# Side-chain swaps in a nanobody against an HTH LytTR-type domain-containing protein

The target was an HTH LytTR-type domain-containing protein from Bacteroidota.

Target sequence: METIKYIDNCPQVHVGSRKYLAPDEILHLESDLNYTQILLSNGKKILSSTTLKIIENRLMPFKNFVRINRQSVVNLDLVEKIEDQTLFLPGERKIIFSRRREKAWRNR

Starting nanobody, numbered sequentially rather than by an antibody scheme: QWQLVESGGGLVQAGGSLRLSCTASGFKVSTYTMGWYRQTAGNEREWVAFIAPVGFTTYADSVKGRFTISRDNAKNTVYLQMNSLKPEDTAVYYCAAKRTGELFFSWGQGTPVTVSS

Computed backbone of the complex, before any changes:
Amino acid sequence: METIKYIDNCPQVHVGSRKYLAPDEILHLESDLNYTQILLSNGKKILSSTTLKIIENRLMPFKNFVRINRQSVVNLDLVEKIEDQTLFLPGERKIIFSRRREKAWRNR
Amino acid sequence: QWQLVESGGGLVQAGGSLRLSCTASGFKVSTYTMGWYRQTAGNEREWVAFIAPVGFTTYADSVKGRFTISRDNAKNTVYLQMNSLKPEDTAVYYCAAKRTGELFFSWGQGTPVTVSS
Repeated sequence: METIKYIDNCPQVHVGSRKYLAPDEILHLESDLNYTQILLSNGKKILSSTTLKIIENRLMPFKNFVRINRQSVVNLDLVEKIEDQTLFLPGERKIIFSRRREKAWRNR
Repeated sequence: QWQLVESGGGLVQAGGSLRLSCTASGFKVSTYTMGWYRQTAGNEREWVAFIAPVGFTTYADSVKGRFTISRDNAKNTVYLQMNSLKPEDTAVYYCAAKRTGELFFSWGQGTPVTVSS
């Protein structure tokens, strides 16, 4: 099973549990022990038995996903704003960008 | 460089409809996340809607079901169809574009919308 496949030139990423998601529909991934909660741009949530680190690695080619702290990977293209180290996401969600990772990202 | 030009704002009565347009130059609207924001006097800009490169859309709760973001790739233009307008929708509306993986938008000049009761 490929970790990334294309349907009509649209990439689909294997996120575990035999599920493929388009990167653009993924808003936020949050680690929960060995599971990953996947928040979609439409507000729905999916629980995956694949770890955050593994899904993060599969998303690296798309360039818009950034690990912002130990528990979160975010689609920066769907971030409403950043205020200090706080990322504001659709659905009134707020997530803190770790100082070390924010500095590294700004210097990339 | 990237430029965004909004149009279509104006005065409309509550319950009415208005369509905003945003024509881009320097890039293709299908390549990047495009969005609409709005701003009232004395406040920060409020997010309204995004359209992702693949075409997925997402909306602020306050406009969901009433507003629709869309695009016409041939015209390099993004639209905001605003239905069932309320006085609370009165604002200057800004088109926004974001380069992949960046946090800062490129902005248009804004187009004012006034919804009278």

All structures and binding outcomes described here were predicted, not measured.

## Thr58Ala

The first variant put alanine in place of Thr58, a CDR2 residue that hydrogen-bonded to the backbone of target Ser41. The swap was predicted to weaken binding greatly, so the starting design remained the current lead. No reliable complex emerged, perhaps because alanine was too short to engage this surface.

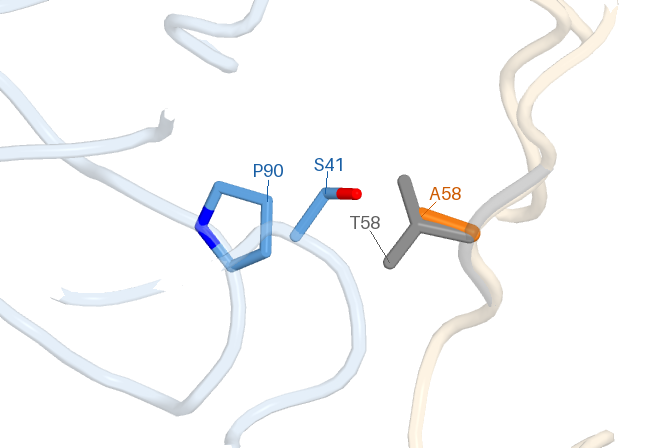
Alanine (orange) in place of Thr58 (gray), overlaid on the earlier pose, with target Ser41 and Pro90 (blue). Each close-up shows one of several predicted models, with close polar atoms joined by dashes; the discussion ignores those that don't recur across predictions.

## Lys98Arg and Phe105Tyr

In CDR3, arginine in place of Lys98 came with tyrosine in place of Phe105. The lysine had hydrogen-bonded to the backbone of target Leu76 and Val79 and rested against Asp77; the phenylalanine had only grazed target Val79 and Glu80. The pair was much less likely to bind, by the model, and was dropped. Its binding position was uncertain. Arginine's broad tip may have fitted the backbone carbonyls poorly, but neither swap was tested alone.

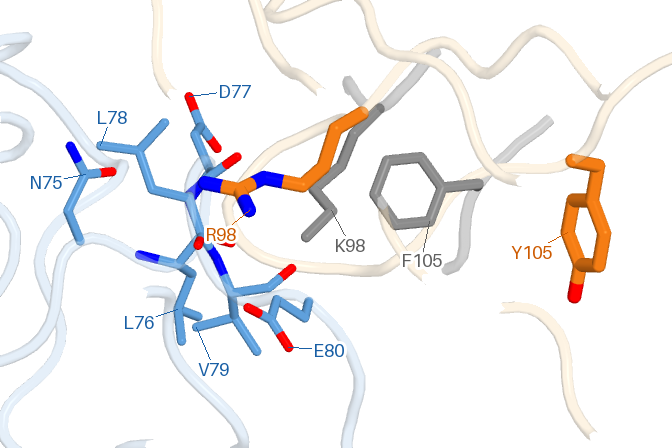
Arginine and tyrosine in place of Lys98 and Phe105, overlaid on the earlier pose, with target Asn75 through Glu80.

## Pro53Arg

Arginine in place of Pro53 changed a CDR2 residue lying against target Asp24. This was expected to enhance affinity substantially, and the variant became the current lead. Arg53 formed a salt bridge with that aspartate, and binder Phe56 gained contact with target Ala22. Pairing opposite charges probably supplied the benefit.

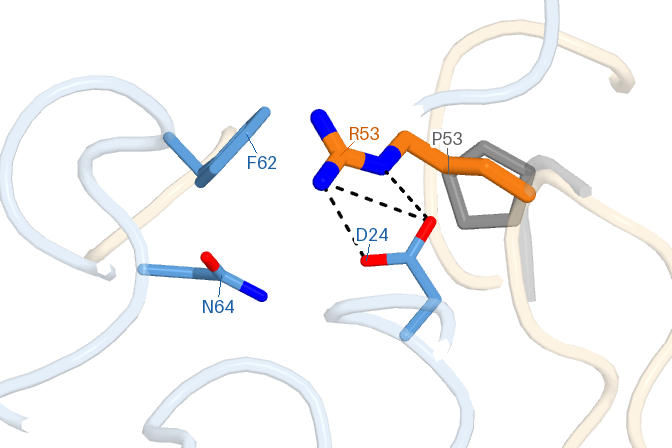
Arginine in place of Pro53, with target Asp24, Phe62 and Asn64.

## Thr33Val

Valine went in place of Thr33, which touched target Asp77 from CDR1. Predicted binding fell sharply, and threonine stayed. Valine contacted target Asp77 and Leu78, but binder Phe50 lost target Glu80, and binder Thr100 lost target Lys63 and Asn64. Exchanging a hydroxyl for a methyl group may have shifted how the nanobody sat.

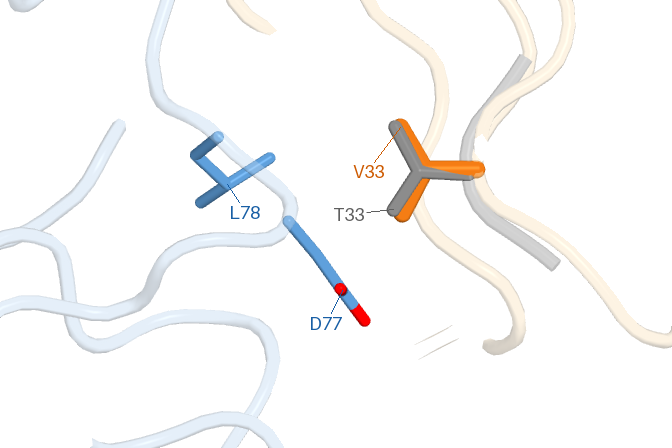
Valine in place of Thr33, with target Asp77 and Leu78.

## Ala52Leu

Leucine in place of Ala52 enlarged a CDR2 side chain resting on target Asp24. The model made binding far less likely, and the swap was set aside. The nanobody could not be placed with confidence, possibly because there was little room for a branched hydrocarbon beside the aspartate.

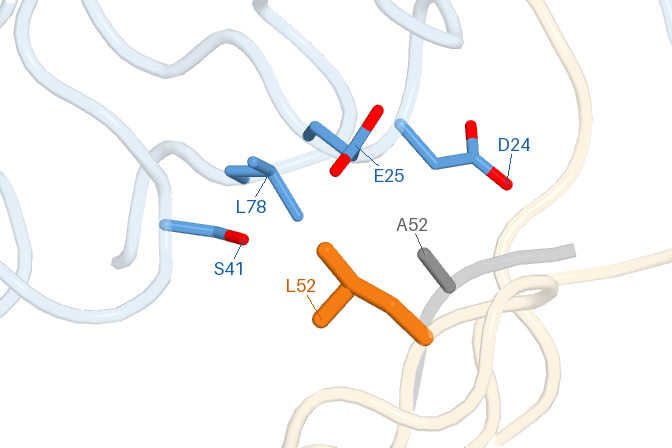
Leucine in place of Ala52, with target Asp24, Glu25, Ser41 and Leu78.

## Phe104Glu

The next variant had glutamate in place of Phe104, a CDR3 residue without persistent target contact. It was predicted to strengthen binding greatly and became the current lead, retaining Arg53. Glutamate made no lasting contact either, so the contacts did not explain the gain. An indirect effect on the loop's shape was one possibility.

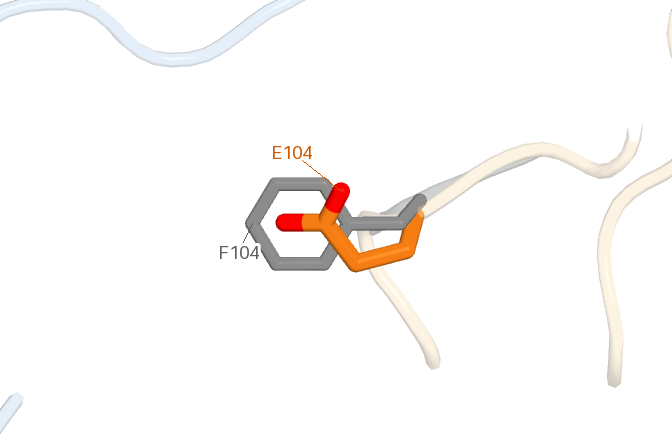
Glutamate in place of Phe104, with no target residue near enough to draw.

## Ala52Leu on the Glu104 background

Leucine in place of Ala52 was tried again in the current lead, where alanine only brushed target Asp24. Expected affinity dropped steeply, and alanine was kept. Leucine reached target Asp24 and Leu78, but binder Thr33 parted from target Asp77, and binder Phe56 from target Ala22. The added bulk seemed to displace its neighbours.

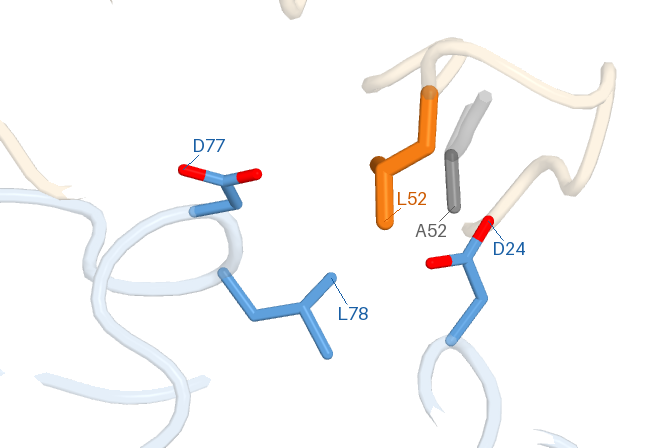
Leucine in place of Ala52, with target Asp24, Asp77 and Leu78.

## Thr33Pro

Proline in place of Thr33 altered the CDR1 contact with target Asp77. It was predicted to weaken binding severely and was not retained. That contact survived, and CDR3 gained others with target Trp105, Arg106 and Arg108. However, binder Phe50 lost target Val79, and binder Phe56 lost target Ala22 and Asp24. Proline's rigid ring may have rearranged the interface at CDR2's expense.

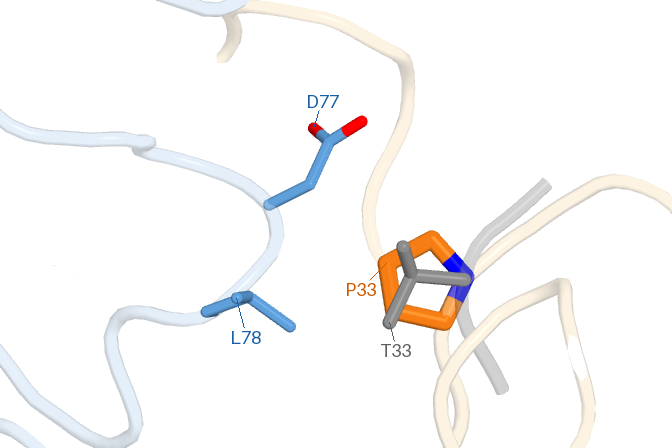
Proline in place of Thr33, with target Asp77 and Leu78.

## Arg53His

Histidine was put in place of binder Arg53, then salt-bridged to target Asp24. The swap was expected to reduce affinity, so arginine stayed. Histidine scarcely reached the aspartate, although the backbone of binder Val54 gained a hydrogen bond to it. Shorter and mostly uncharged, histidine probably could not supply the same attraction.

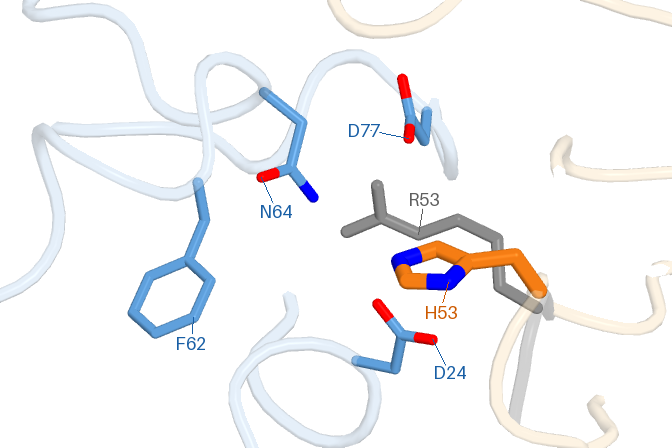
Histidine in place of Arg53, with target Asp24, Phe62, Asn64 and Asp77.

## Phe50His

Histidine in place of Phe50 changed the CDR2 ring covering target Leu78, Val79 and Glu80. By the model, this variant was much less likely to bind, and it went no further. No dependable arrangement was found. A smaller, polar ring was presumably a poor partner for this largely nonpolar patch.

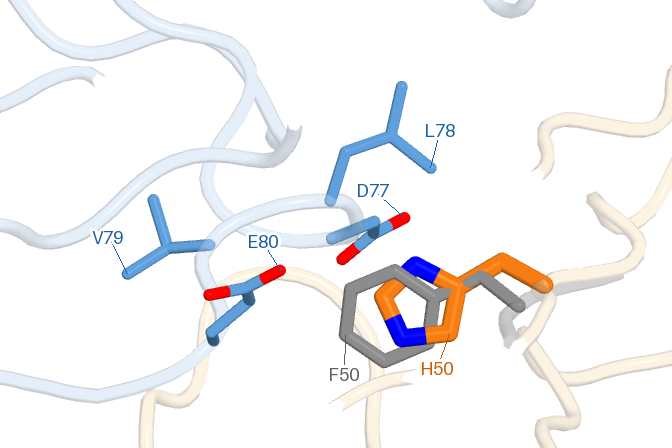
Histidine in place of Phe50, with target Asp77 through Glu80.

## Arg53Asn and Gly101Asn

This variant carried asparagine in place of both Arg53 and Gly101. The arginine had paired with target Asp24, while the CDR3 glycine's backbone had hydrogen-bonded to target Asp77. Binding was predicted to be far weaker, and both swaps were discarded. The modelled complex was too uncertain to interpret. Lost charge, a crowded turn or both could have been responsible.

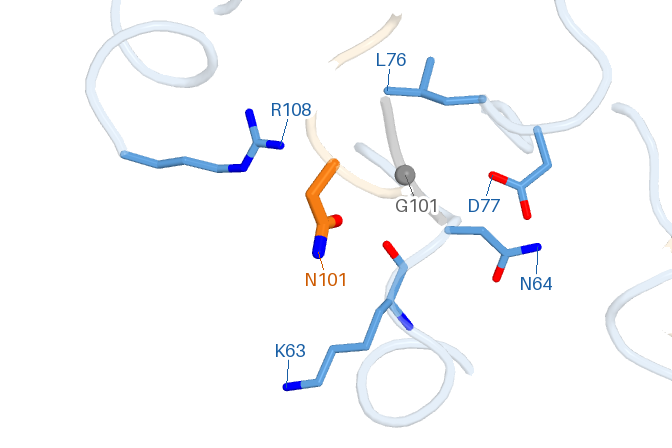
Asparagine in place of Gly101, overlaid on the earlier pose, with target Lys63, Asn64, Leu76, Asp77 and Arg108.

## Val54Ser and Thr58Leu

CDR2 received serine in place of Val54, which touched target Asp24, and leucine in place of Thr58, which hydrogen-bonded to the backbone of target Ser41. Together they were expected to enhance affinity, and both joined the current lead.

Ser54 hydrogen-bonded to target Asp24 through side chain and backbone, while Leu58 lay against target Ser41, Leu78 and Pro90. Binder Arg53 moved its salt bridge from target Asp24 to Asp77, and binder Phe56 left target Ala22 and Asp24. A hydroxyl facing a carboxylate and a leucine facing nonpolar groups were both plausible gains, though their contributions could not be separated.

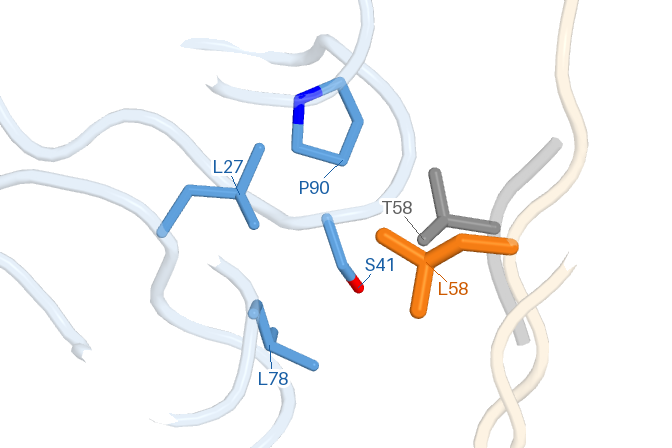
Leucine in place of Thr58, with target Leu27, Ser41, Leu78 and Pro90.

## Glu102Asp and Leu103Asp

Aspartate went in place of both Glu102 and Leu103 in CDR3. The glutamate had formed a salt bridge with target Arg108, and the leucine had nestled among target Leu76, Val79, Ile82, Leu87 and Trp105. A large loss of affinity was predicted, leaving the current lead unchanged. Asp102 kept the bridge, but Asp103 touched only target Ile82 and Trp105. A charge in this hydrophobic pocket was the likelier cause, although that swap was not isolated.

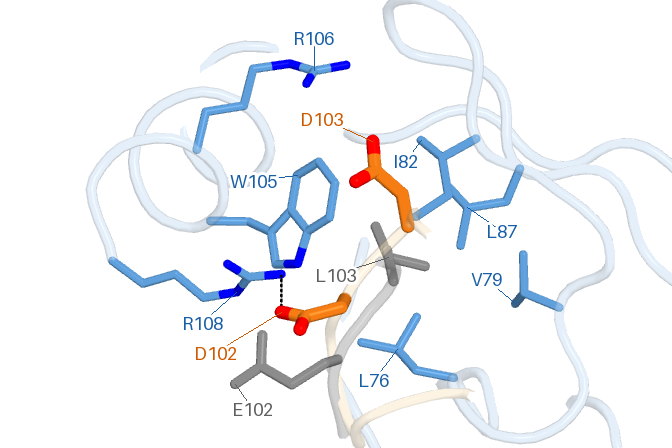
Aspartates in place of Glu102 and Leu103, with target Leu76, Val79, Ile82, Leu87, Trp105 and Arg108.

## Leu103Tyr

Tyrosine in place of binder Leu103 changed only the occupant of that pocket. Modelled binding weakened greatly, and leucine was retained. Tyrosine touched target Lys81, Ile82 and Trp105 and hydrogen-bonded to the Ile82 backbone, but missed target Leu76, Val79 and Leu87. Binder Glu102 also lost its salt bridge. The longer, flat side chain apparently could not settle where leucine had.

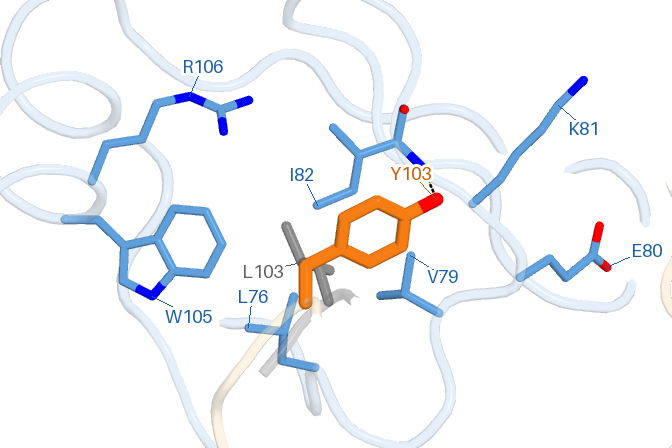
Tyrosine in place of Leu103, with target Leu76, Val79, Lys81, Ile82 and Trp105.

## Thr33Ser and Thr100Val

Serine in place of Thr33, beside target Asp77, accompanied valine in place of Thr100, a CDR3 residue against target Lys63 and Asn64. The combination was less likely to bind, by the model, and was dropped. Both positions kept their partners, and Ser33 added a hydrogen bond to the backbone of target Asp77. Despite other new contacts, binder Ser54 lost its backbone bond and packing with target Asp24, and binder Leu58 lost target Leu78. These losses may have outweighed the gains.

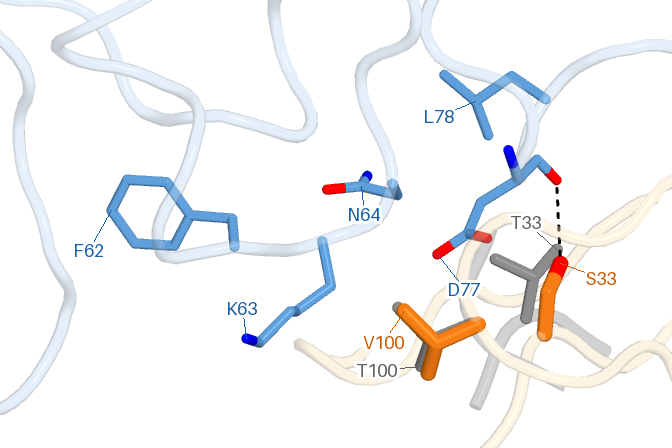
Serine and valine in place of Thr33 and Thr100, with target Lys63, Asn64, Asp77 and Leu78.

## Arg53Ile and Glu102Asp

Isoleucine in place of Arg53 and aspartate in place of Glu102 changed the binder's salt-bridge partners for target Asp77 and Arg108, respectively. The pair was expected to reduce affinity and was not adopted. Ile53 made a backbone hydrogen bond to target Asp24, while Asp102 merely skimmed target Leu76, Asp77 and Trp105. Either missing bridge could have contributed.

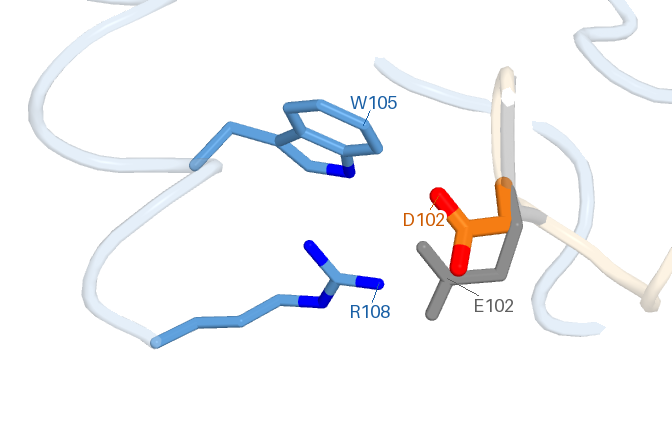
Aspartate in place of Glu102, with target Trp105 and Arg108.

## Glu102Gly

Glycine in place of binder Glu102 removed the side chain paired with target Arg108. This was predicted to weaken binding, so glutamate stayed. Glycine made only glancing contact with target Leu76, Asp77 and Trp105. With other contacts unchanged, the result suggested a useful role for the salt bridge, though added loop flexibility might also have mattered.

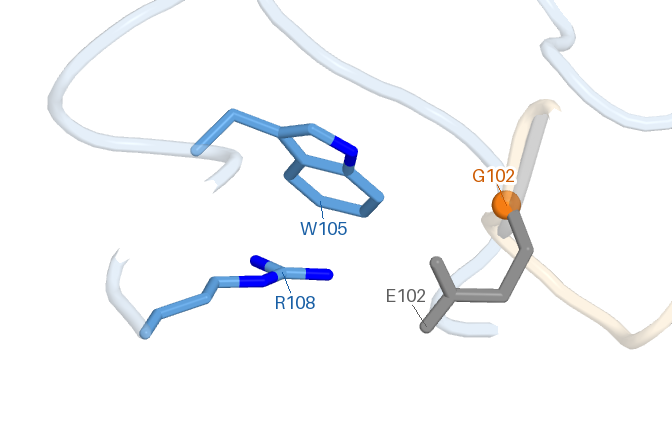
Glycine in place of Glu102, with target Trp105 and Arg108.

## Thr100Phe

Phenylalanine went in place of binder Thr100, which lay against target Lys63 and Asn64. Computed affinity declined, and the current lead stood. The ring kept only the Lys63 contact. Binder Gly101 traded its hydrogen bond with target Asp77 for bonds to Lys63 and Trp105, binder Leu103 exchanged target Val79 for Phe97, and binder Leu58 lost target Leu78. The bulky ring probably pushed CDR3 out of position.

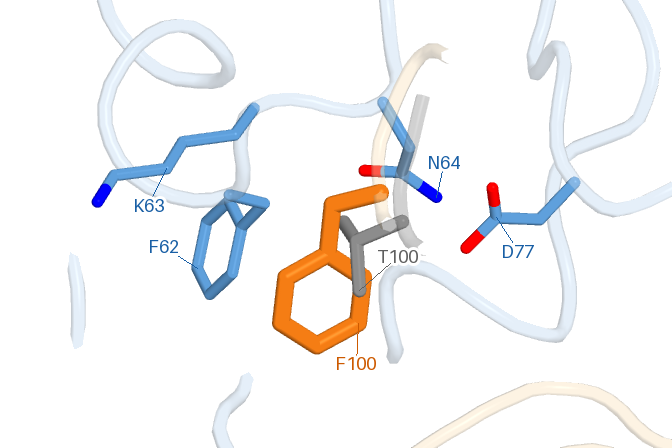
Phenylalanine in place of Thr100, with target Phe62, Lys63, Asn64 and Asp77.

## Thr100Ser and Leu103Tyr

Serine in place of Thr100, next to target Lys63 and Asn64, was combined with tyrosine in place of the pocket-filling Leu103. The variant was predicted to bind far more weakly and was set aside. Ser100 hardly met the target, Tyr103 touched only target Ile82, and binder Gly101 switched its hydrogen bond from target Asp77 to Arg108. Given its large effect alone, tyrosine probably explained much of the loss.

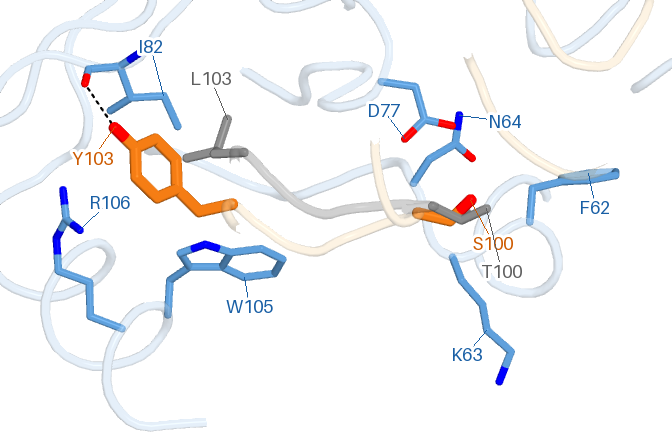
Serine and tyrosine in place of Thr100 and Leu103, with target Lys63, Asn64, Asp77, Ile82 and Trp105.

## The final design

The best design carried arginine in place of Pro53, serine in place of Val54, leucine in place of Thr58 and glutamate in place of Phe104. It was predicted to bind much more strongly than the start, with a confidently modelled interface.

Final sequence: QWQLVESGGGLVQAGGSLRLSCTASGFKVSTYTMGWYRQTAGNEREWVAFIARSGFTLYADSVKGRFTISRDNAKNTVYLQMNSLKPEDTAVYYCAAKRTGELEFSWGQGTPVTVSS

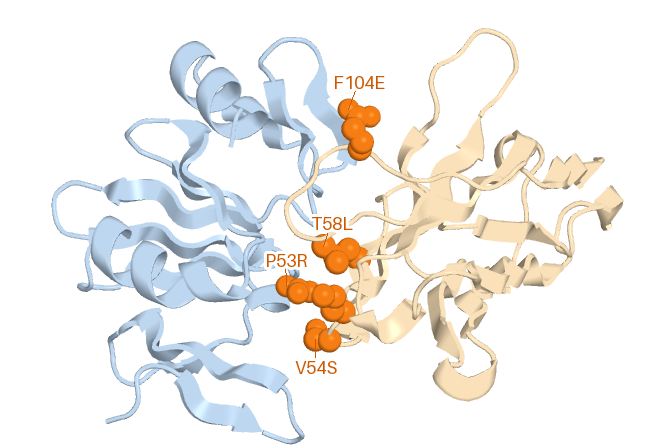
The whole final complex, with the target pale blue, the binder pale orange and side chains that differ from the start as orange spheres.

## What this target wants from a binder

The predictions favored a nonpolar core around target Leu76 to Ile82. Binder position 103 was best served by leucine in the hydrophobic pocket, and position 50 by phenylalanine over target Leu78 and Val79. Binder Leu58 extended this packing toward target Pro90, while binder Lys98 bonded to the target backbone. Framework Tyr37, Glu44 and Trp47 also made contacts but were never varied.

Around that core, the predictions favored complementary polar groups on the binder: arginine at 53 for target Asp24 or Asp77, glutamate at 102 for target Arg108, and serine at 54, tested only alongside Leu58, for target Asp24. Glutamate was preferred to phenylalanine at 104 without any steady contact.

The model also favored keeping the binder's compact Thr33, Ala52 and Thr100, with less direct evidence for Gly101. It argued against bulk at 52 or 100, a polar ring at 50, tyrosine or probably a charge at 103, and loss of charge at 53 or 102. Several variants gained a local contact yet were predicted to bind more weakly, so each new contact had to be weighed against what it displaced.